# Side-chain choices for a minibinder against a phage tail fibre assembly protein

A phenylalanine on a strand of the Caudovirales tail fibre assembly protein from Enterobacterales offers a binder two things: an aromatic ring to lean against and a backbone to hydrogen bond with. Here we compare mutants of a 75-residue minibinder modelled against the surface around it. All structures and outcomes come from computational predictions evaluated at the interface, and none is measured.

Target sequence: MNDYFYSATTNGFYHISMKSIYEDSDNGWPEDAVPVSNELYQALLEGQSKNKIIKANKNGMPVLGDRPAPTEEQNLSMAQSKKSMLLEQATGKIIPLQDAVDLNMATQVEETTLLMWKKYRVMLTRLDVSKATDIAWPQCPE

Starting binder: SKKMETVLEAMKVFQEGLEKIIPFEEVEKKLIEIFKDAEISAIKQFQPYVSEGYPGNGYANSIINFAEALIKKKE

The predicted pose of the binder on its target:
């Protein structure tokens, strides 16, 4: 009896213990689910840690393949997402430090740290990621 | 972001189950808790970034499909 199943349609794995959750959902349990041995499941996981991808073969079974080079559109999307994530990270560091300064509770170290994160956030905001390659990512203060 | 942190947390929990640090039943409970308030469309926008360079990034579609199942229940 296999615990794991694979759907070529979704390119995803399903565990039998969660079957009722999928059956209660709009999408259901995939009709093309095929059983995957624990040994195959572990081998696929190891391959992905070595920068391979998982794809369906002609029989709907999961196999390892080479990761395709990102398209220009994918590179742009990834760069925009990275910039957004780093801006959010910087803002998360700034908010509590700014609160301490606003309340006259900041130490000298906290004031210095705040300025470093604010400078970093300004550099990120001005960063042009439209080329998607050779981006000069500013150095994170941490 | 909180949404990116949600996906990273789910990948870590899934990896812990695969490494047998926690039993799979606990993985299921943790994933349900992680995704109970998640917005699936926001999680999907980070999929290309999360799948690059992170330990446990291999089953991103599986995590997204599970999150979708938790959010889009039949009525």
């Amino acid at each position: 009896m296999n615990d794991y199943f694979y759907s070529a349609t979704t390119n995803g794995f399903y565990h039998i213990s969660m079957k009722s959750i999928y059956e209660d959902s709009d999408n259901g349990w995939p009709e093309d689910a095929v059983p995957v041995s624990n040994e195959l499941y572990q081998a696929l996981l190891e391959g992905q840690s070595k920068n391979k991808i998982i794809k369906a073969n002609k029989n709907g079974m999961p196999v390892l393949g080479d990761r395709p080079a990102p398209t220009e559109e994918q590179n742009l999307s990834m760069a925009q997402s990275k910039k957004s994530m780093l801006l959010e990270q910087a803002t998360g560091k700034i908010i509590p430090l700014q609160d301490a300064v606003d309340l006259n509770m900041a130490t000298q170290v906290e004031e210095t740290t705040l300025l470093m994160w604010k400078k970093y956030r300004v550099m990120l905001t001005r960063l042009d990621v439209s080329k998607a390659t050779d981006i000069a990512w500013p150095q994170c203060p941490e | 972001s909180k949404k990116m942190e949600t996906v990273l947390e789910a990948m870590k929990v899934f990896q812990e189950g695969l490494e047998k640090i926690i039993p799979f039943e606990e993985v299921e409970k943790k994933l349900i808790e992680i995704f109970k308030d998640a917005e699936i469309s926001a999680i999907k926008q980070f999929q290309p970034y999360v799948s690059e360079g992170y330990p446990g990034n291999g089953y991103a579609n599986s995590i997204i499909n599970f999150a979708e199942a938790l959010i889009k229940k039949k009525e």

The starting binder meets the target through its fourth helix. Its Tyr59 lies among the target's Phe13, Tyr41, Leu45 and Ile54, its Ser62 hydrogen bonds to the backbone of Phe13, and its Phe66 rests on the target's Met18, Ile21 and Tyr22. This design is the first baseline, and any mutant that improves on the baseline replaces it.

1. G53M is computed to be strongly favorable. Gly53, in the binder's third helix, has no consistent contact with the target, whereas methionine reaches Ser81, Lys82 and Met85 on a target helix. The pose shifts: the binder's Met4, Met11 and Phe24 now meet the target's Glu88, Met85 and Tyr4, respectively, while its Tyr59 leaves Phe13 and Tyr41. The long nonpolar side chain probably helps by spreading the interface beyond the fourth helix. This mutant becomes the baseline.

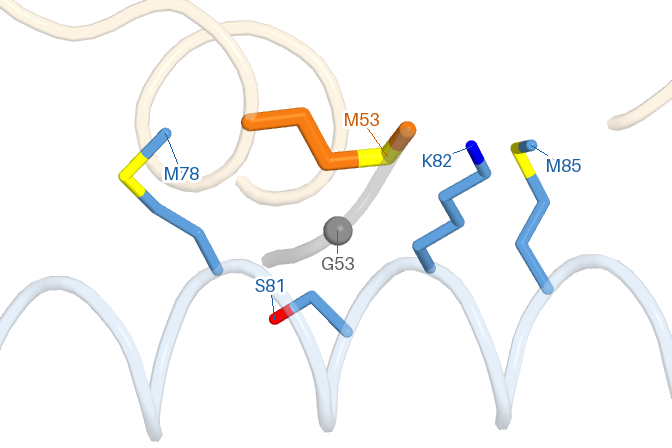
G53M near target Met78, Ser81, Lys82 and Met85 (blue), with the old binder laid onto the new pose, the old residue gray and the new one orange. Throughout, dashed lines are the polar contacts of just the one model drawn; the text counts only contacts that most of the models share.

2. For E25I, the computed effect is strongly unfavorable. Glu25, in the binder's second helix, hydrogen bonds to the target's Tyr4 and His15. Isoleucine touches the target's His15 and Met18 but cannot form those bonds, and the neighboring binder Phe24 loses its hold on target Tyr14 and His15. This spot appears to need a polar group, and the baseline keeps its glutamate.

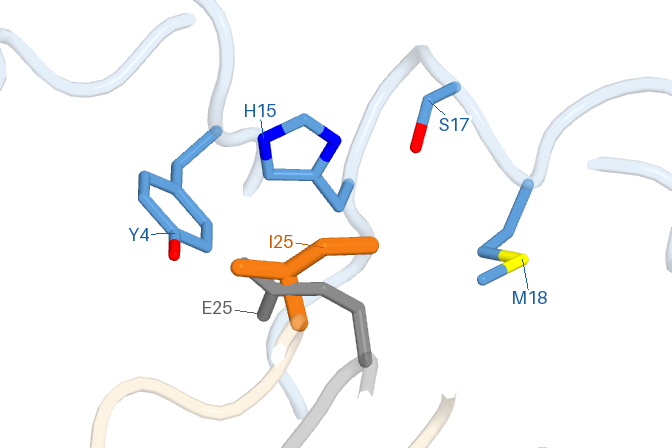
E25I beside the target's Tyr4, His15, Ser17 and Met18.

3. A69R is also computed to be very unfavorable. Ala69, in the binder's fourth helix, sits against the target's Tyr22. Arginine keeps that contact and reaches target Asn27, bonding to its backbone, while binder Lys72 comes away from target Ser25. The contacts do not explain so large a penalty, though a bulky, charged residue may be hard to accommodate here.

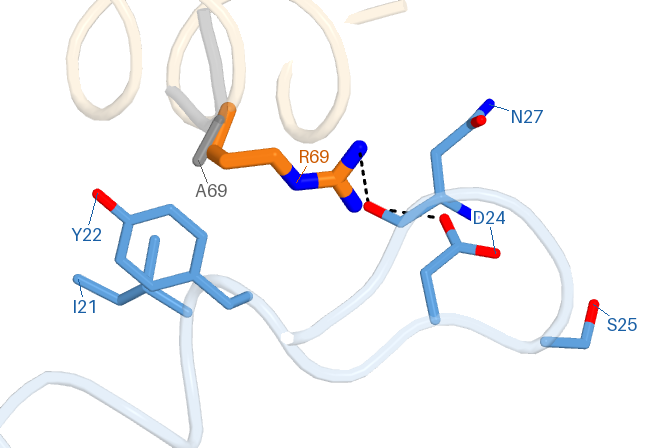
A69R with target Ile21, Tyr22, Asp24, Ser25 and Asn27.

4. M4K comes out of the computation as strongly unfavorable. Met4, in the binder's first helix, lies against the target's Glu88. Lysine might seem a natural partner for that acid, but the mutant cannot be placed reliably on the target, leaving no new contacts to interpret. One possibility is that methionine's nonpolar packing helps position the helix.

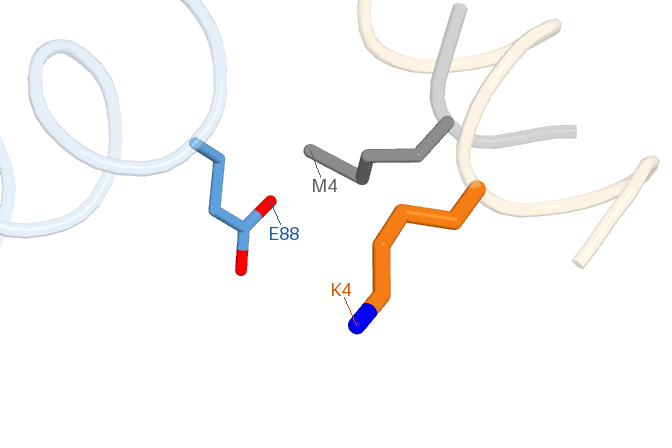
M4K and the target's Glu88.

5. G58A is computed to be favorable. Gly58, in the binder's fourth helix, offers only a backbone hydrogen bond to the target's Gln48. Alanine preserves it and tucks a methyl group against the target's Asn11, Phe13 and Ile54. Elsewhere, binder Ile21 gains contact with target Leu45 and Ser49, although hydrogen bonds to target His15 and Arg67 disappear. Filling a small hollow is the likely benefit, perhaps aided by alanine's preference for helices. The baseline now carries G53M/G58A.

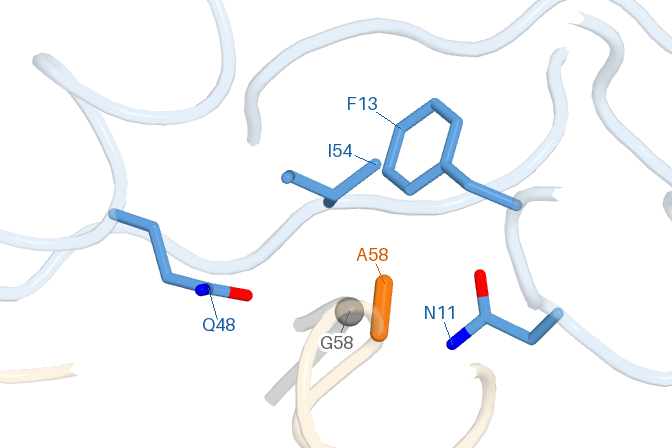
G58A among target Asn11, Phe13, Gln48 and Ile54.

6. F24V is computed to be neutral and is not carried forward. Phe24, in the binder's second helix, nestles among the target's Tyr4, Phe13, Tyr14, His15 and Tyr41. Valine gives up that packing but retains the backbone hydrogen bond to Tyr41, and binder Ile21 picks up target Glu46. The ring seems to contribute less than its aromatic surroundings would suggest.

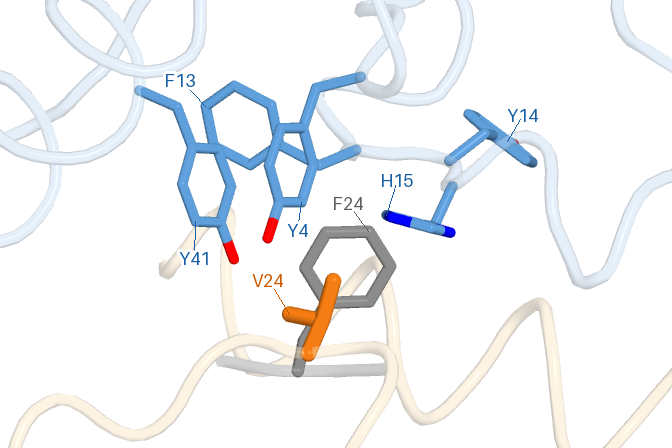
F24V facing target Tyr4, Phe13, Tyr14, His15 and Tyr41.

7. K72Y makes little computed difference. Near the end of the binder's fourth helix, lysine touches target Ser25, while tyrosine lies on target Asp26 and forms a backbone-to-backbone hydrogen bond with it. Binder Lys74 also engages target Glu23 and Asp24. Losses elsewhere, including binder Ile32's contact with target Ile21, may offset these gains, and the baseline stands.

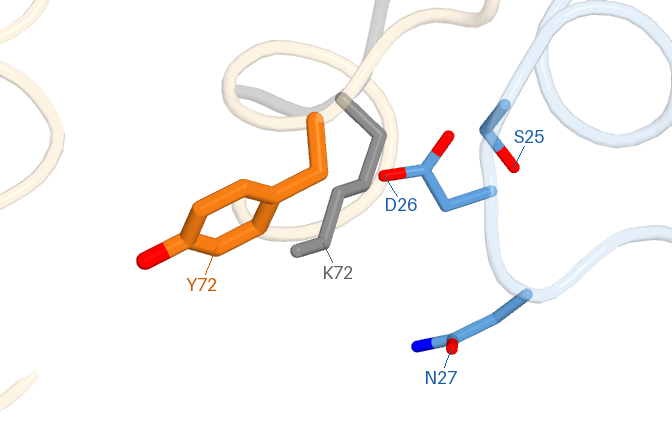
K72Y alongside target Ser25, Asp26 and Asn27.

8. With P48K, the computed outcome is essentially unchanged. Neither proline nor lysine at this position in the binder's third helix makes lasting contact with the target. Farther away, binder Lys20 gains a salt bridge to target Glu46, while binder Ile21 lets go of target Leu45 and Ser49. These indirect changes apparently add up to little.

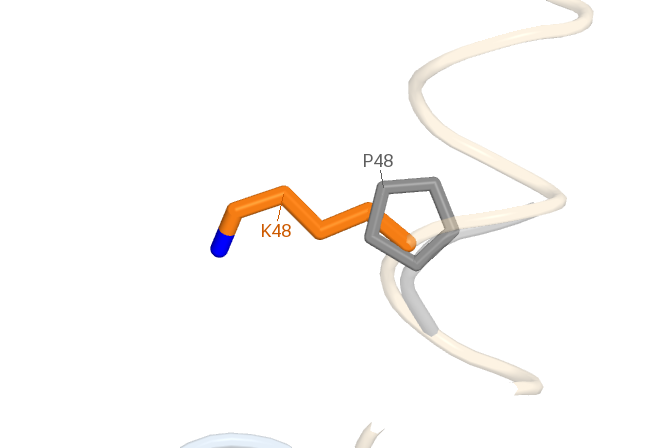
P48K, with no target residue near enough to draw.

9. N65S is computed to be neutral. Asn65, in the binder's fourth helix, hydrogen bonds to the target's Thr10 and Tyr14. The shorter serine still bonds to Tyr14 and rests against it, but no longer reaches Thr10. That suggests the Thr10 bond is dispensable and a small polar residue is enough.

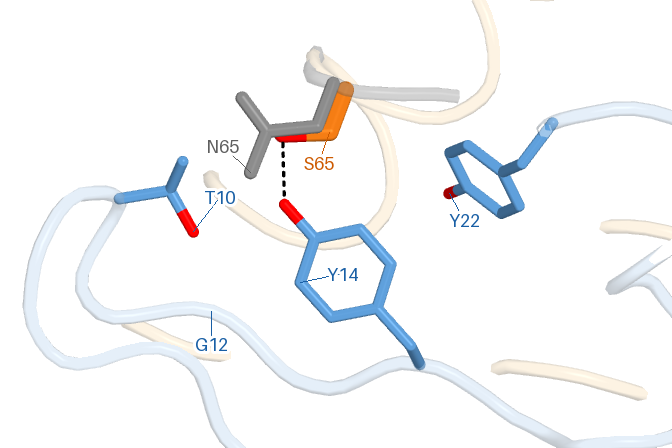
N65S with the target's Thr10, Gly12, Tyr14 and Tyr22.

10. The computation puts F24N level with the baseline. Asparagine loses the binder ring's packing in the target's aromatic cluster, keeps the backbone hydrogen bond to target Tyr41 and adds a side-chain bond to the same residue. As with valine, a smaller residue seems acceptable while the backbone stays in place.

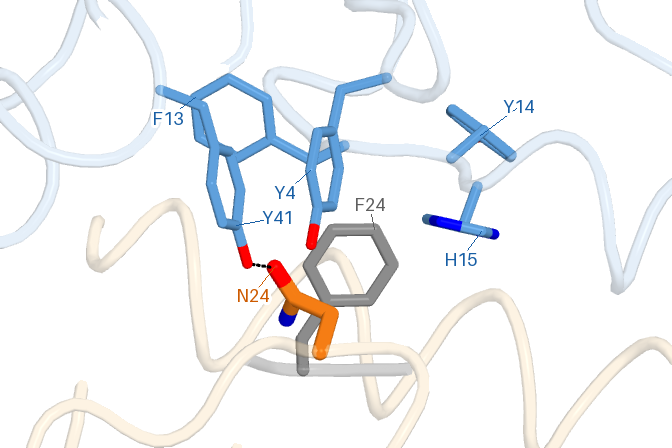
F24N amid target Tyr4, Phe13, Tyr14, His15 and Tyr41.

11. E25D has no appreciable computed effect. In the current baseline, binder Glu25 touches target Tyr4 and His15 and hydrogen bonds to Tyr4. Aspartate bonds to both, though it packs only against His15. Set beside the isoleucine mutant, this suggests that a hydrogen-bonding carboxylate matters more here than side-chain length.

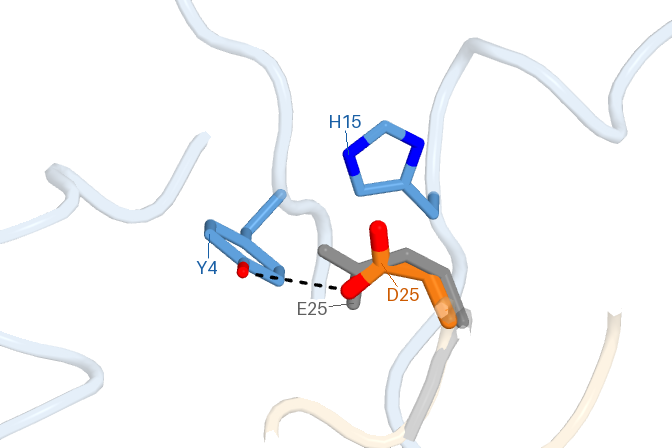
E25D next to target Tyr4 and His15.

12. I21N is computed to be neither favorable nor unfavorable. The binder's Ile21 sits in a loop, against Leu45 and Ser49 of a target helix. Asparagine holds on to Leu45 alone, and the bonds from binder Asn57 and Ala58 to target Gln48 also go. This loop position does not appear to require a hydrophobic side chain.

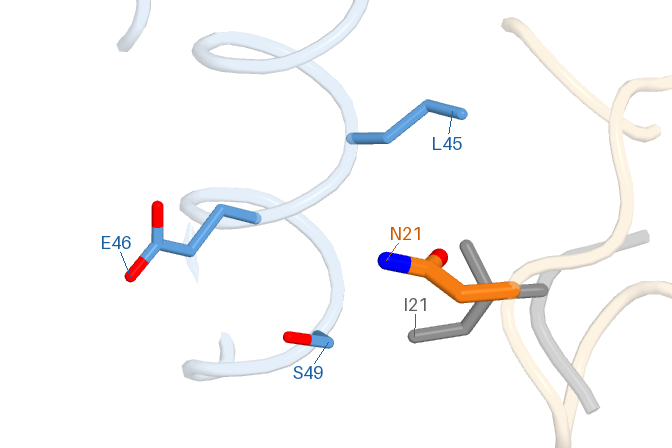
The binder's I21N near target Leu45, Glu46 and Ser49.

13. N61Q leaves the computed result about where it was. Asn61, in the binder's fourth helix, hydrogen bonds to the backbone of target Asn11. Glutamine, one carbon longer, simply leans on that residue, and binder Ala58 stops touching it. The original bond seems to be replaceable at little cost.

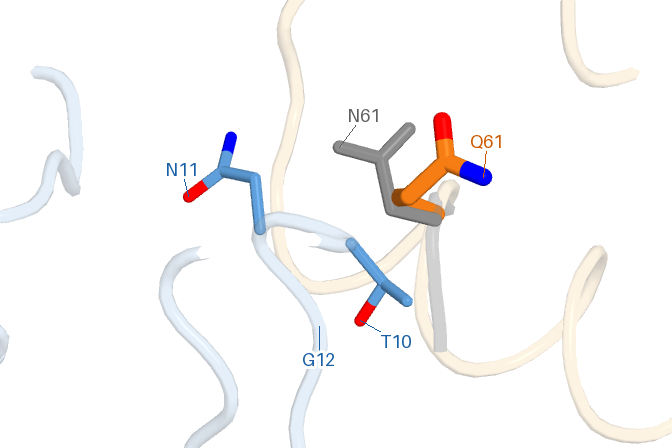
N61Q by the target's Thr10, Asn11 and Gly12.

14. N61H is likewise computed to be neutral. Histidine keeps the bond that the binder's asparagine makes to the backbone of target Asn11, packs against that residue and also bonds to the backbone of target Thr10. The additions bring no clear benefit, perhaps because polar groups must give up bonds to water to form them.

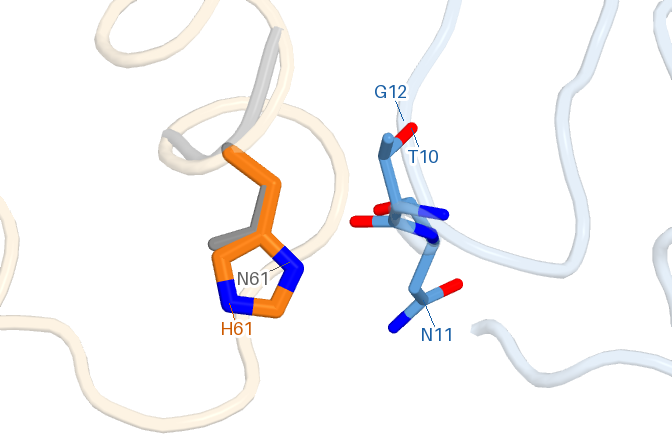
N61H with target Thr10, Asn11 and Gly12.

15. For K72H, the computed change is negligible. Like tyrosine, histidine trades lysine's contact with target Ser25 for packing and a backbone pairing with target Asp26, while binder Lys74 settles onto target Asp24 and Ser25. The end of the binder seems able to meet this loop in several comparable ways.

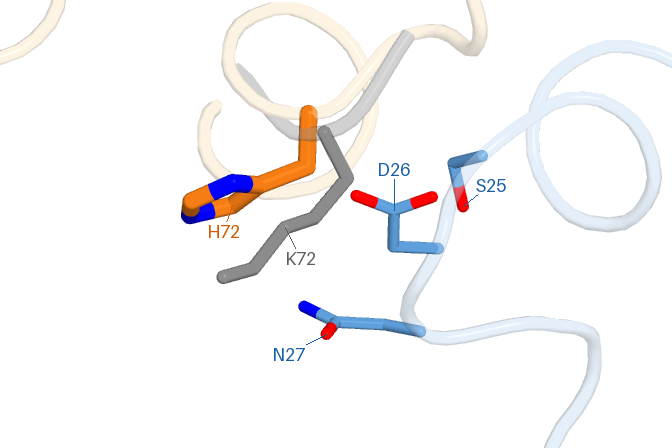
K72H beside the target's Ser25, Asp26 and Asn27.

16. Y49F is computed to be neutral. Tyr49, in the binder's third helix, lays its ring on target Met85 and hydrogen bonds to target Ser84. Phenylalanine lacks the hydroxyl and so loses the bond, with no other contacts changing. This clean comparison suggests the Ser84 bond adds little.

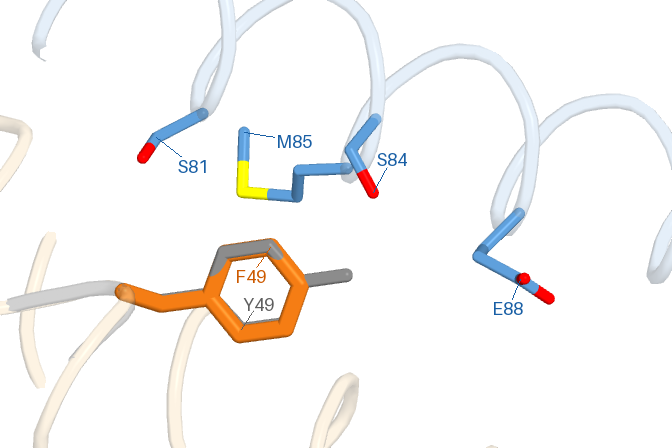
Y49F with target Ser81, Ser84, Met85 and Glu88.

17. E68S is on a par with the baseline in the computation. Glutamate and serine alike only graze the target's Asn27 from the binder's fourth helix. With so little contact, neither charge nor length seems to matter much at this position.

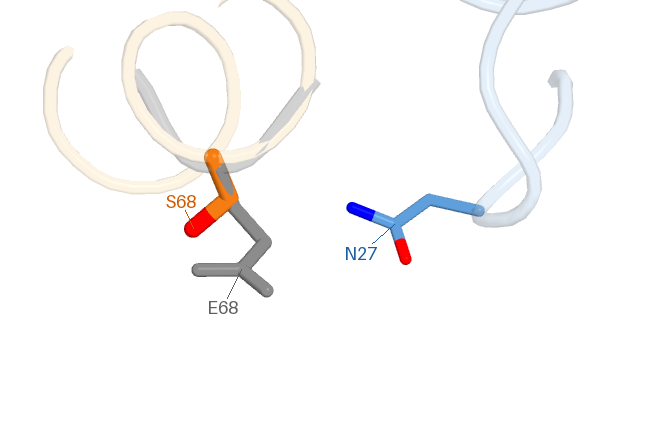
E68S and the target's Asn27.

18. F24W is computed to be strongly unfavorable. Tryptophan still meets the target's Tyr4, Phe13, Tyr14 and Tyr41, but loses His15 and the backbone hydrogen bond to Tyr41. Binder Ile21 also separates from target Leu45 and Ser49, and binder Glu25 no longer packs against Tyr4. Since valine and asparagine are tolerated, the likely problem is an oversized ring displacing this stretch of the binder.

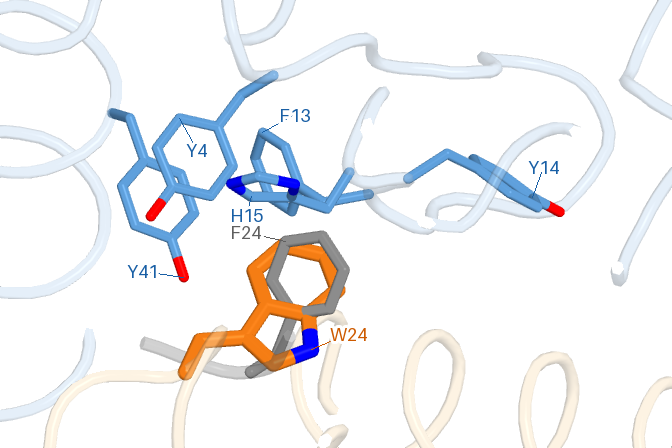
F24W among the target's Tyr4, Phe13, Tyr14, His15 and Tyr41.

19. The computed effect of S62W is highly unfavorable. Binder Ser62 sits against target Phe13 and bonds to its backbone. Tryptophan retains these interactions and adds others with target Gly12 and Tyr22, but the binder's Ile32, Tyr49 and Asn57 lose their links to the target's Ile21, Ser84 and Gln48. Such losses also occur in neutral mutants, so crowding against the strand may be the better explanation.

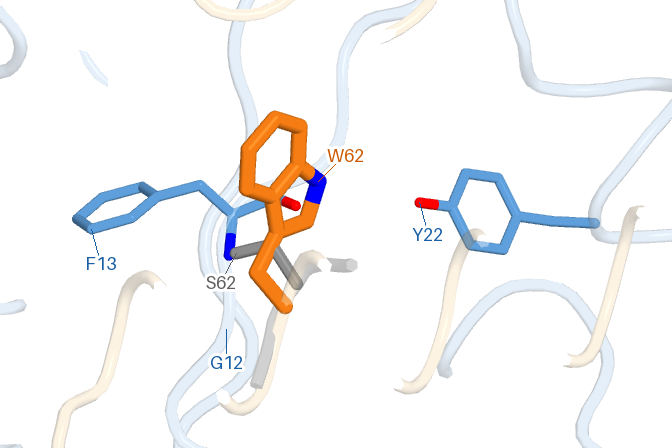
S62W near target Gly12, Phe13 and Tyr22.

The best design in the series is G53M/G58A, computed to be far more favorable than the starting binder and with a confidently predicted interface.

Final binder: SKKMETVLEAMKVFQEGLEKIIPFEEVEKKLIEIFKDAEISAIKQFQPYVSEMYPGNAYANSIINFAEALIKKKE

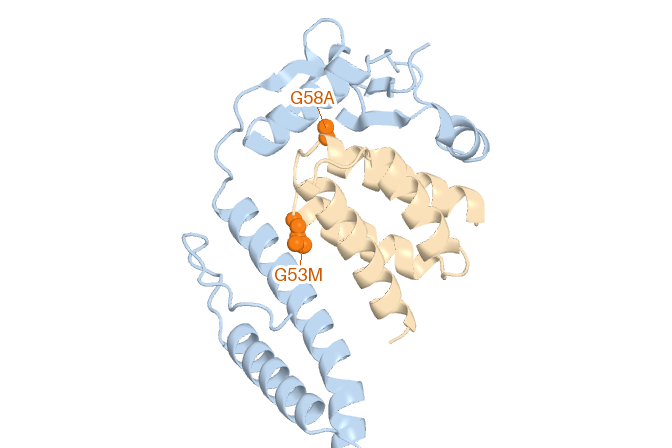
The whole final complex, with the target pale blue, the binder pale orange and the side chains introduced by G53M/G58A as orange spheres.

The predictions favor a binder that covers both the target's Phe13 strand and the helix bearing its Met85. The binder's fourth helix supplies Ala58, Ser62 and Asn65 along the strand, with Phe66 and Ala69 on target Tyr22. A long nonpolar side chain at binder position 53 extends the interface to the Met85 helix, joined by binder Met4 and Met11, and a methyl group at position 58 is preferred to glycine. From the second helix, an acidic residue at position 25, either glutamate or aspartate, suits the target's Tyr4 and His15.

The predictions disfavor added bulk where the binder already fits closely: tryptophan at 24 or 62, or arginine at 69. They also argue against isoleucine at 25 and lysine at 4. Binder positions 21, 48, 49, 61, 65, 68 and 72 accept the substitutions tried, and 24 accepts smaller residues. On this surface, the modelled gains come from nonpolar side chains that fill unused space, while extra hydrogen bonds at the edges bring little.